# Exploring a minibinder for glutathione peroxidase

The target is glutathione peroxidase from seed plants (Spermatophyta).

Target sequence: MAAASSATSVHDFTVKDASGKDVDLSVYKGKVLLIVNVASQCGLTNSNYTELSQLYPKYKDQGFEILAFPCNQFGGQEPGTNDEIVQFACTRFKAEYPIFDKVDVNGNNVSPLYKFLKSSKGGFFGDSIKWNFSKFLVDKEGHVVDRYAPTTSPMSIEKDIKKLL

Starting binder: DEEDEERISRREAQEIVDEADEMIEQIRELIRNGKLKVDAEKLAKAERIMERIVEYLKEKKDSGYFNIKYLERLFNRLMKLLF

A model of the two together, with the target as the first chain:
């Protein structure tokens, strides 16, 4: 009996945008992606959003995209609605990259995308997402090539992004 | 119940040590450069947790086994304390 095909690429997934509409991630074929779980009320919020907004304009026209997924699982630090989250990121930090519907990144209700990301690249000790602002780097074919801890600044990832462009 | 130690290769053990050391240095840099403000009580607790992680990794790096759940608990306590 043939088993169902397992996903091999982030492009195989559909997620919801901030308004609840489906987004087929195949629209990002050919782009290098930085996928980040975000929160508005974390000690890492200001530095990460500031640097994501520095990084994105430099490379967006060269096929770089940031996909931000709000998550409330770490300290309850993302309690707002999608609209409040988007307004916060856009007005405070000039976020121009997509911010999606809030998701779970661990547990029984984990986003299928995050289940795939975690299975593709484990953390430094275990697969679970450890805190807000964990990052996954994805190549143009949709393969997860690296994973970064919450404490790794977005600008420190710039060298790895440039290698994949 | 069963011990949570997991068999790991020597390469994997070194990767865990290197990544933990890097994370700890990044936390110290955030505190040093003022991007993370912690009071003295929180700082003392955070330093004890980081020291325990380093000592555990030093003790276990050549054994072929790590208790990944224990490391995750220490890390989660550290992140919750600081962030």
């Amino acid at each position: 009996m043939a088993a169902a095909s397992s996903a091999t690429s982030v492009h195989d997934f559909t997620v919801k945008d901030a308004s609840g509409k489906d987004v087929d991630l195949s629209v990002y074929k050919g782009k290098v992606l930085l996928i980040v779980n975000v929160a508005s009320q974390c000690g890492l919020t200001n530095s990460n959003y500031t640097e994501l907004s520095q990084l994105y304009p430099k490379y967006k026209d060269q096929g770089f995209e940031i996909l931000a997924f709000p998550c409330n699982q770490f300290g309850g630090q993302e309690p707002g609605t999608n609209d409040e989250i988007v307004q916060f990121a856009c007005t405070r930090f000039k976020a121009e990259y997509p911010i999606f519907d809030k998701v779970d990144v661990n547990g029984n209700n984990v986003s299928p995308l995050y289940k795939f990301l975690k299975s593709s690249k484990g953390g430094f000790f275990g697969d679970s997402i450890k805190w807000n602002f964990s990052k996954f780097l994805v190549d143009k074919e949709g393969h997860v090539v690296d994973r970064y801890a919450p404490t790794t600044s977005p600008m420190s990832i710039e060298k790895d992004i440039k290698k994949l462009l | 119940d069963e011990e949570d130690e997991e068999r790991i290769s020597r390469r994997e053990a070194q990767e865990i040590v290197d990544e933990a050391d890097e994370m700890i240095e990044q936390i110290r840099e955030l505190i040093r450069n003022g991007k993370l403000k912690v009071d003295a009580e929180k700082l003392a607790k955070a330093e004890r947790i980081m020291e325990r992680i380093v000592e555990y990794l030093k003790e276990k790096k050549d054994s072929g086994y790590f208790n990944i759940k224990y490391l995750e608990r220490l890390f989660n306590r550290l992140m919750k304390l600081l962030f």

All structures and effects on binding here are a prediction model's presumably reasonable guesses, not measurements.

## 1. I68T

Binder I68, on helix 3, rests against target F125. What happens with a smaller, polar threonine there?

Result: The change is predicted to be neutral, and the starting design remains the running best. T68 only grazes target F125 and G126, suggesting that this contact contributes little.

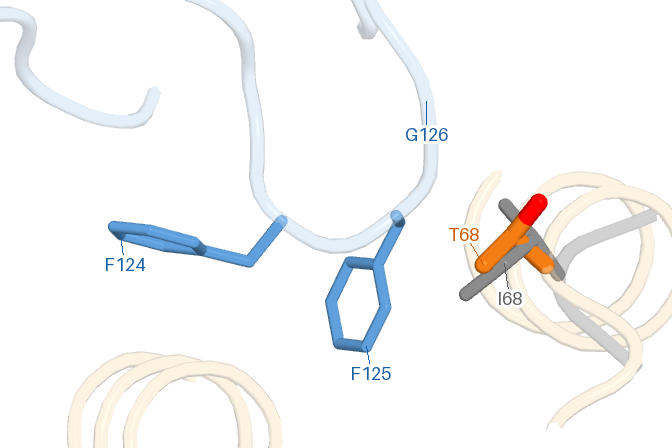
I68T near target F124, F125 and G126, with the old side chain gray, the new one orange and target residues blue. The close-ups each come from a single predicted structure, whose polar contacts are dashed; the text counts only contacts that most of the models share.

## 2. A20K/F75K

Binder A20, on helix 1, has no consistent target contact, while F75, on helix 3, meets target F124, F125 and K130. How do two lysines fare?

Result: The variant ranks lower and is dropped. It cannot be placed reliably on the target. A charge beside the target's phenylalanines and positive K130 is plausibly unfavorable, though either change could be responsible.

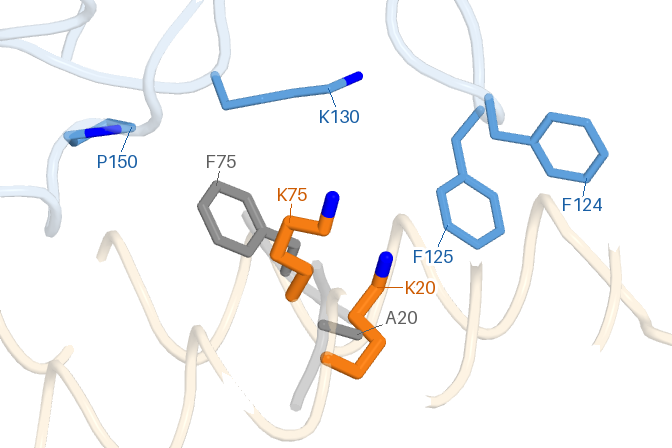
F75K and A20K near target F124, F125, K130 and P150.

## 3. I16N/E19F/I68A/K80S

Binder I16 brushes target F124, while E19 lies against that residue and hydrogen-bonds to its backbone. Binder I68 and K80 contact target F125 and W131, respectively. What if all four change?

Result: The set is predicted to be neutral and is not kept. N16 meets target F125 and F19 meets target F124 and A149, while A68 and S80 make only faint contact. Gains may offset losses.

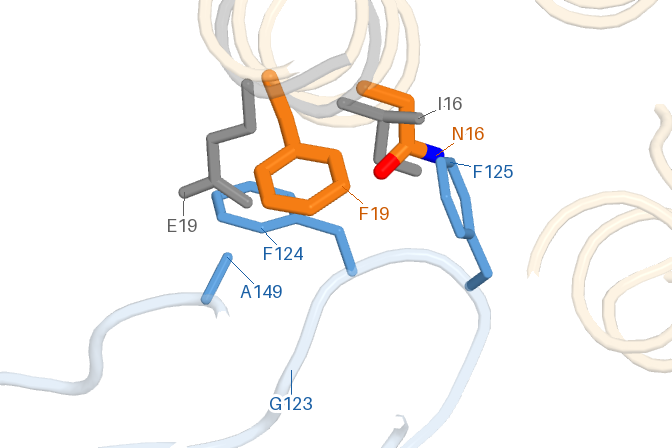
E19F and I16N near target F124, F125 and A149.

## 4. M79F

Binder M79, on helix 3, sits against target W131 and P150. What does an aromatic ring do here?

Result: M79F ranks far higher and becomes the running best. F79 lies against target K130 and W131, and binder loop residues K35 and L36 gain contacts with target S47 and G43. A rigid ring probably fits beside the tryptophan better than flexible methionine.

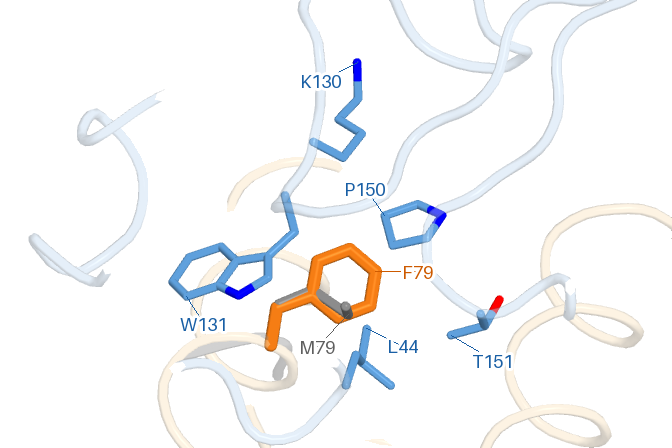
M79F near target K130, W131 and P150.

## 5. E19A/K35A/I68F/E72L

Binder E19 and I68 touch target F124 and F125, respectively. Binder K35 meets target S47 and forms a salt bridge with E51. Binder E72 touches target F125, hydrogen-bonds to S128 and pairs with K130. How do nonpolar replacements compare?

Result: They are predicted to be deleterious and are discarded. A19, F68 and L72 still contact the target, but the salt bridges and the bond to target S128 disappear, a likely cost that cannot be assigned to one change.

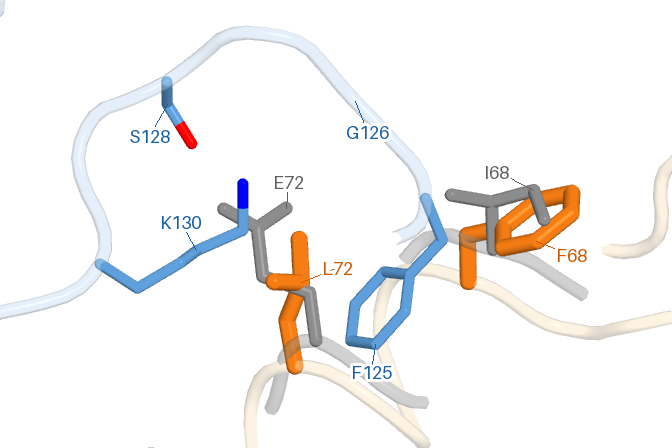
E72L and I68F near target F125, S128 and K130.

## 6. I68Y

Binder I68 still leans on target F125. Does a large aromatic side chain make a difference?

Result: The ranking hardly moves, so isoleucine stays. Y68 also contacts target F125, and the position appears tolerant of different sizes.

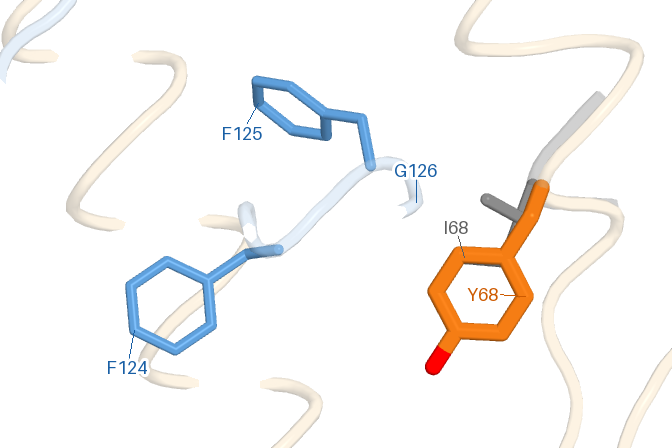
I68Y beside target F124, F125 and G126.

## 7. M23I/K80R

Binder M23, on helix 1, reaches target F124, F125 and A149, while K80 lies along target W131. What follows from two conservative changes?

Result: The pair is predicted to be beneficial and joins the running best. I23 keeps only target A149, and R80 stays on target W131. Binder E19 regains its hydrogen bond to target F124, and binder L30 reaches target T151. Helix 1 may settle better, or arginine's flat tip may suit tryptophan; the effects are not separated.

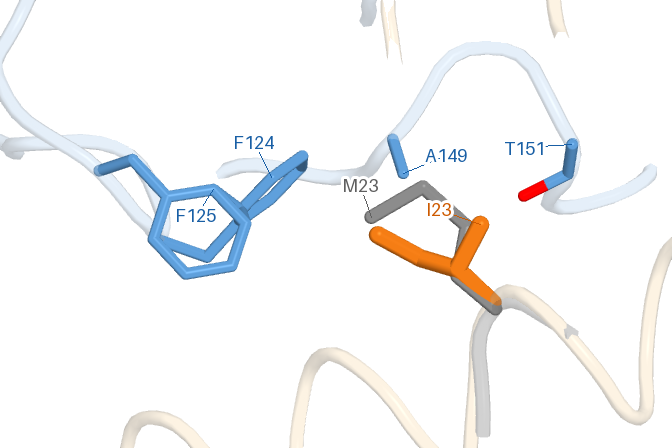
M23I near target F124, F125, A149 and T151.

## 8. F79K/F83A

Binder F79 contacts target K130 and W131. The binder's terminal F83 nestles among target L44, W131 and T151, its backbone hydrogen-bonding to G43 and Q77. What if lysine and alanine take their places?

Result: The variant ranks far lower and is set aside, with no dependable binding arrangement predicted. Removing both rings probably strips away the hydrophobic cover around target W131.

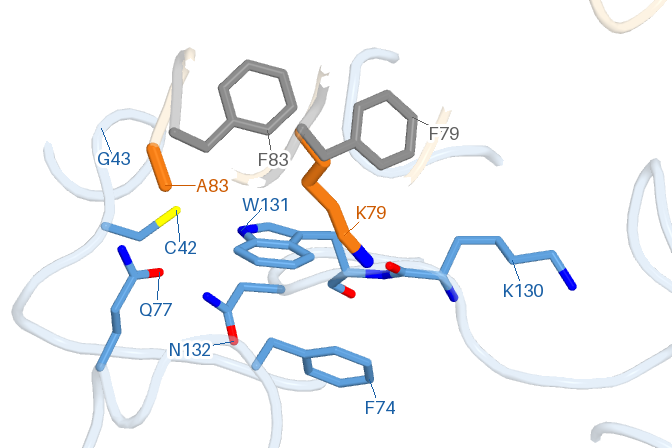
F83A and F79K, overlaid on the earlier design's pose, near target G43, Q77, K130 and W131.

## 9. L36D

Binder L36, in a loop, rests on target G43. How does aspartate, similar in size but charged, behave?

Result: L36D is predicted to be strongly deleterious, so leucine stays. D36 scarcely reaches target G43. Binder I27 and K35 lose their packing against target T151 and S47, and binder E19 loses its hydrogen bond. Leucine may help position the loop and neighboring helix.

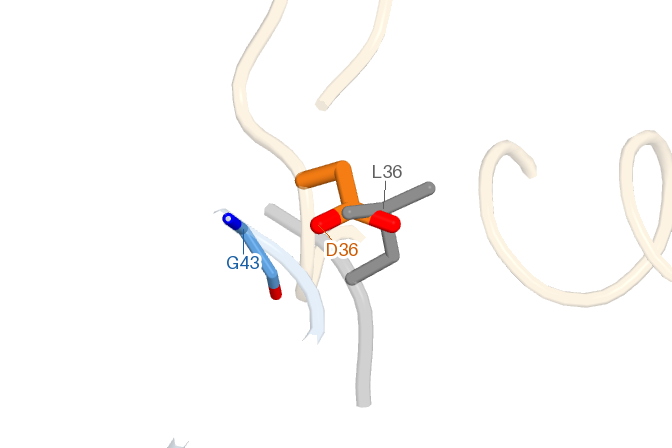
L36D beside target G43.

## 10. Q26E

Binder Q26, on helix 1, touches and hydrogen-bonds to target T151 and T152. What does a negative charge do here?

Result: The variant ranks about level and is not adopted. E26 keeps those contacts and adds a bond to the backbone of target T152, while binder E19 loses its bond to target F124, perhaps an even trade.

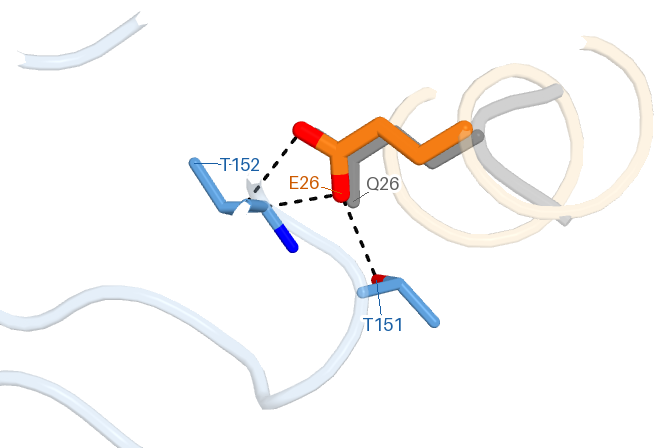
Q26E beside target T151 and T152.

## 11. A20F/R80E

Binder A20 has no lasting target contact, and R80 lies against target W131. What comes of enlarging one and reversing the other's charge?

Result: This pair ranks much lower and is dropped. F20 reaches target F124 and F125, and E80 still meets target W131. However, binder E19 loses its hydrogen bond, and binder Q26 and L71 lose packing. The new ring may displace its neighbors, or glutamate may suit the tryptophan poorly.

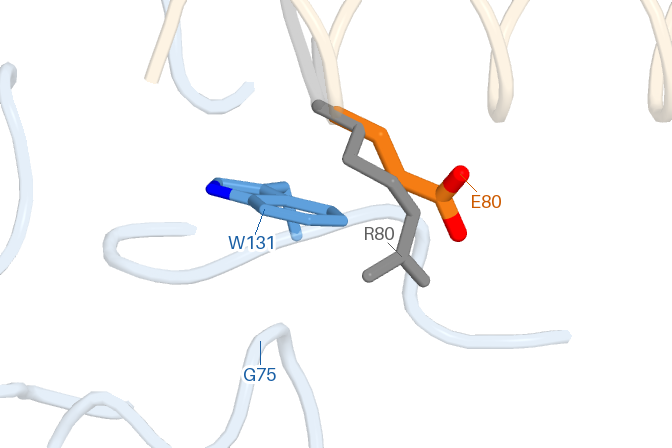
R80E near target G75 and W131.

## 12. L71V

Binder L71, on helix 3, touches target F125. Does shortening it matter?

Result: The prediction is neutral, and leucine is retained. V71 still reaches target F125, so a smaller hydrophobic group seems sufficient, even though binder E19 loses its hydrogen bond.

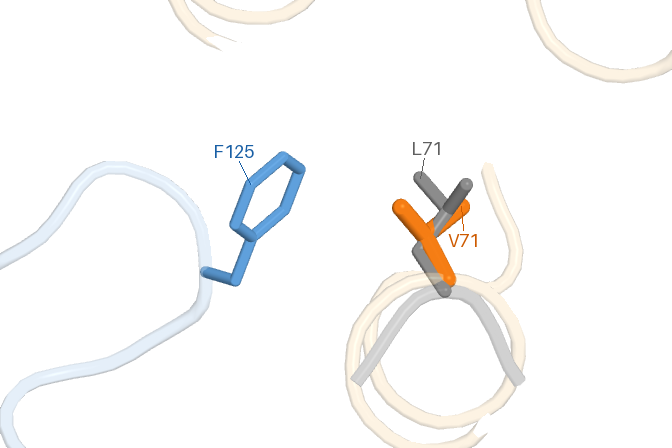
L71V beside target F125.

## 13. E19V/N76V

Binder E19 contacts and hydrogen-bonds to target F124, while N76, on helix 3, skims target K130 and W131. How do two valines perform?

Result: They rank far lower and are rejected. The modelled complex is too uncertain for contacts to explain why. Valine's low preference for helices is one possibility.

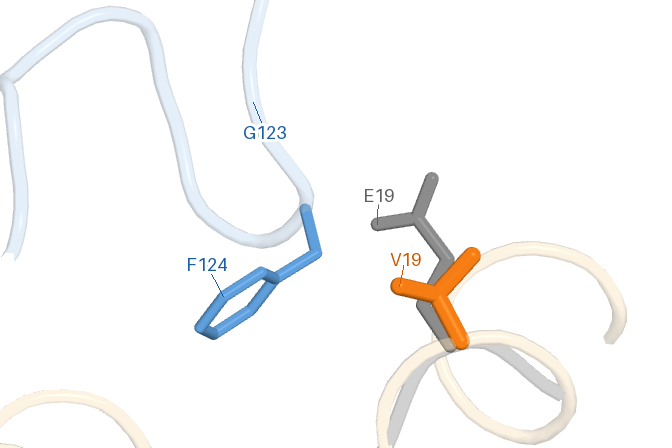
E19V, overlaid on the earlier design's pose, near target G123 and F124.

## 14. Q26T/L36S/F75L/F83S

Binder Q26 bonds to target T151 and T152. Binder L36 and F75 meet target G43 and F125, respectively, and binder F83 sits among target L44, W131 and T151. What if all four shrink?

Result: The combination is predicted to be strongly deleterious and is not kept. No trustworthy placement emerges. Binder L36 and F83 are plausible causes, given variants 8 and 9, but neither is isolated here.

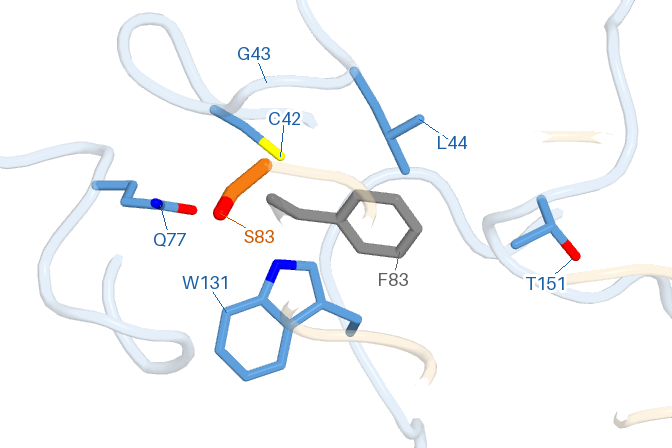
F83S, overlaid on the earlier design's pose, near target L44, W131 and T151.

## 15. E22K/Q26E/L57M/N76I

Binder E22 on helix 1 and L57 on helix 2 lack stable target contacts. Binder Q26 bonds to target T151 and T152, and binder N76 grazes target K130 and W131. How does this combination fare?

Result: It ranks higher, and all four changes enter the running best. I76 settles against target K130, E26 adds a bond to target T152's backbone, and K22 brushes that threonine. M57 makes no regular contact, and binder E19 loses its hydrogen bond. Since Q26E alone is neutral, the gain probably involves the others, perhaps isoleucine against the target lysine's hydrocarbon stem.

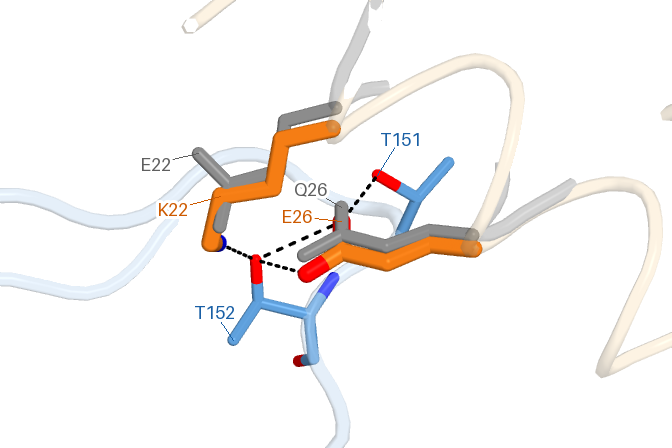
Q26E and E22K near target T151 and T152.

## 16. E15Q/I16A/R80Q/F83I

Binder E15, I16 and R80 touch target F124, F125 and W131, respectively, while binder F83 meets target L44, W131 and T151. What does replacing all four do?

Result: The variant ranks lower, leaving the running best unchanged. Q15, A16 and Q80 keep their partners. I83 retains the backbone bonds but exchanges target T151 for C42. Smaller side chains may fill the interface less well, though the contacts single out no cause.

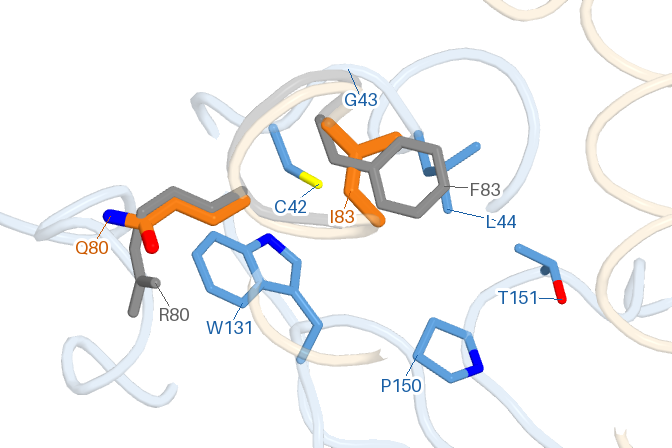
F83I and R80Q near target C42, L44, W131 and T151.

## 17. F79Q

Binder F79 now contacts target K130, W131 and P150. How does glutamine compare?

Result: F79Q is predicted to be deleterious, so phenylalanine stays. Q79 reaches target K130 and W131 but not P150. As in variant 4, a broad aromatic face seems preferable to a flexible chain.

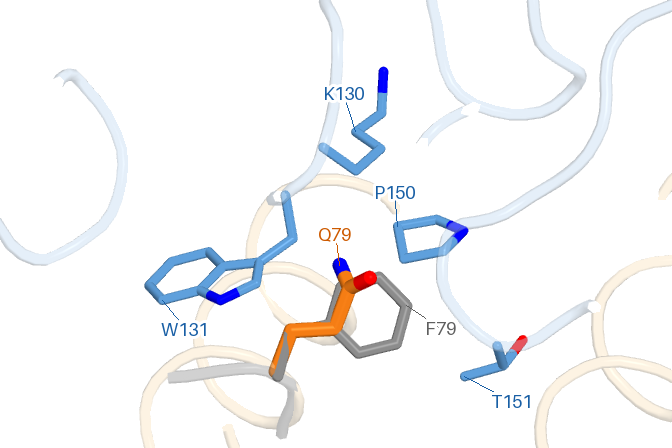
F79Q near target K130, W131 and P150.

## 18. I16M/R80S

Binder I16 rests on target F125, and binder R80 on target W131. What happens with methionine and serine?

Result: The pair is predicted to be neutral and is not carried forward. M16 spans target F124 and F125, and S80 still touches target W131. Arginine appears dispensable, unless methionine compensates for its loss.

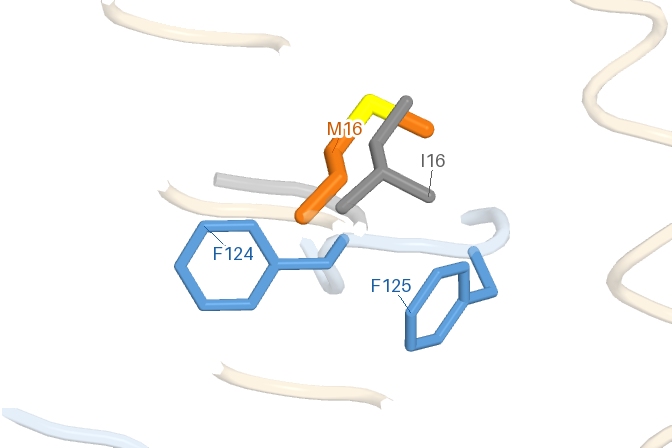
I16M beside target F124 and F125.

## What the target wants

The overall best is variant 15, which carries E22K/M23I/Q26E/L57M/N76I/M79F/K80R. It ranks far higher than the start, and its interface is predicted with confidence.

Final binder: DEEDEERISRREAQEIVDEADKIIEEIRELIRNGKLKVDAEKLAKAERIMERIVEYMKEKKDSGYFNIKYLERLFIRLFRLLF

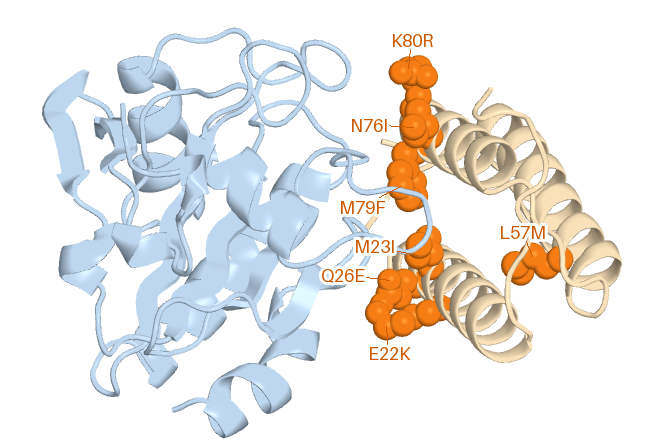
The final complex, with the target pale blue, the binder pale orange and side chains that differ from the start as orange spheres.

The predictions favor aromatic rings around target W131. The evidence is clearest for binder F79; F83 looks important too, but is only changed alongside other residues. They also favor hydrophobic L36 against target G43.

Around target F124 and F125, the favored design offers nonpolar contacts, including binder F75, while positions 16, 68 and 71 tolerate some variety. Glutamine or glutamate at binder position 26 supplies hydrogen bonds to target T151 and T152. Combined changes lend more tentative support to binder I23 and I76, and to binder K35 and E72 as charged partners for target E51 and K130.

The predictions argue against aspartate at binder position 36 and against losing the ring at 79. With less certainty about the individual causes, they also discourage enlarging A20, shrinking F83, putting lysine at 75 or glutamate at 80, and placing valines at both 19 and 76.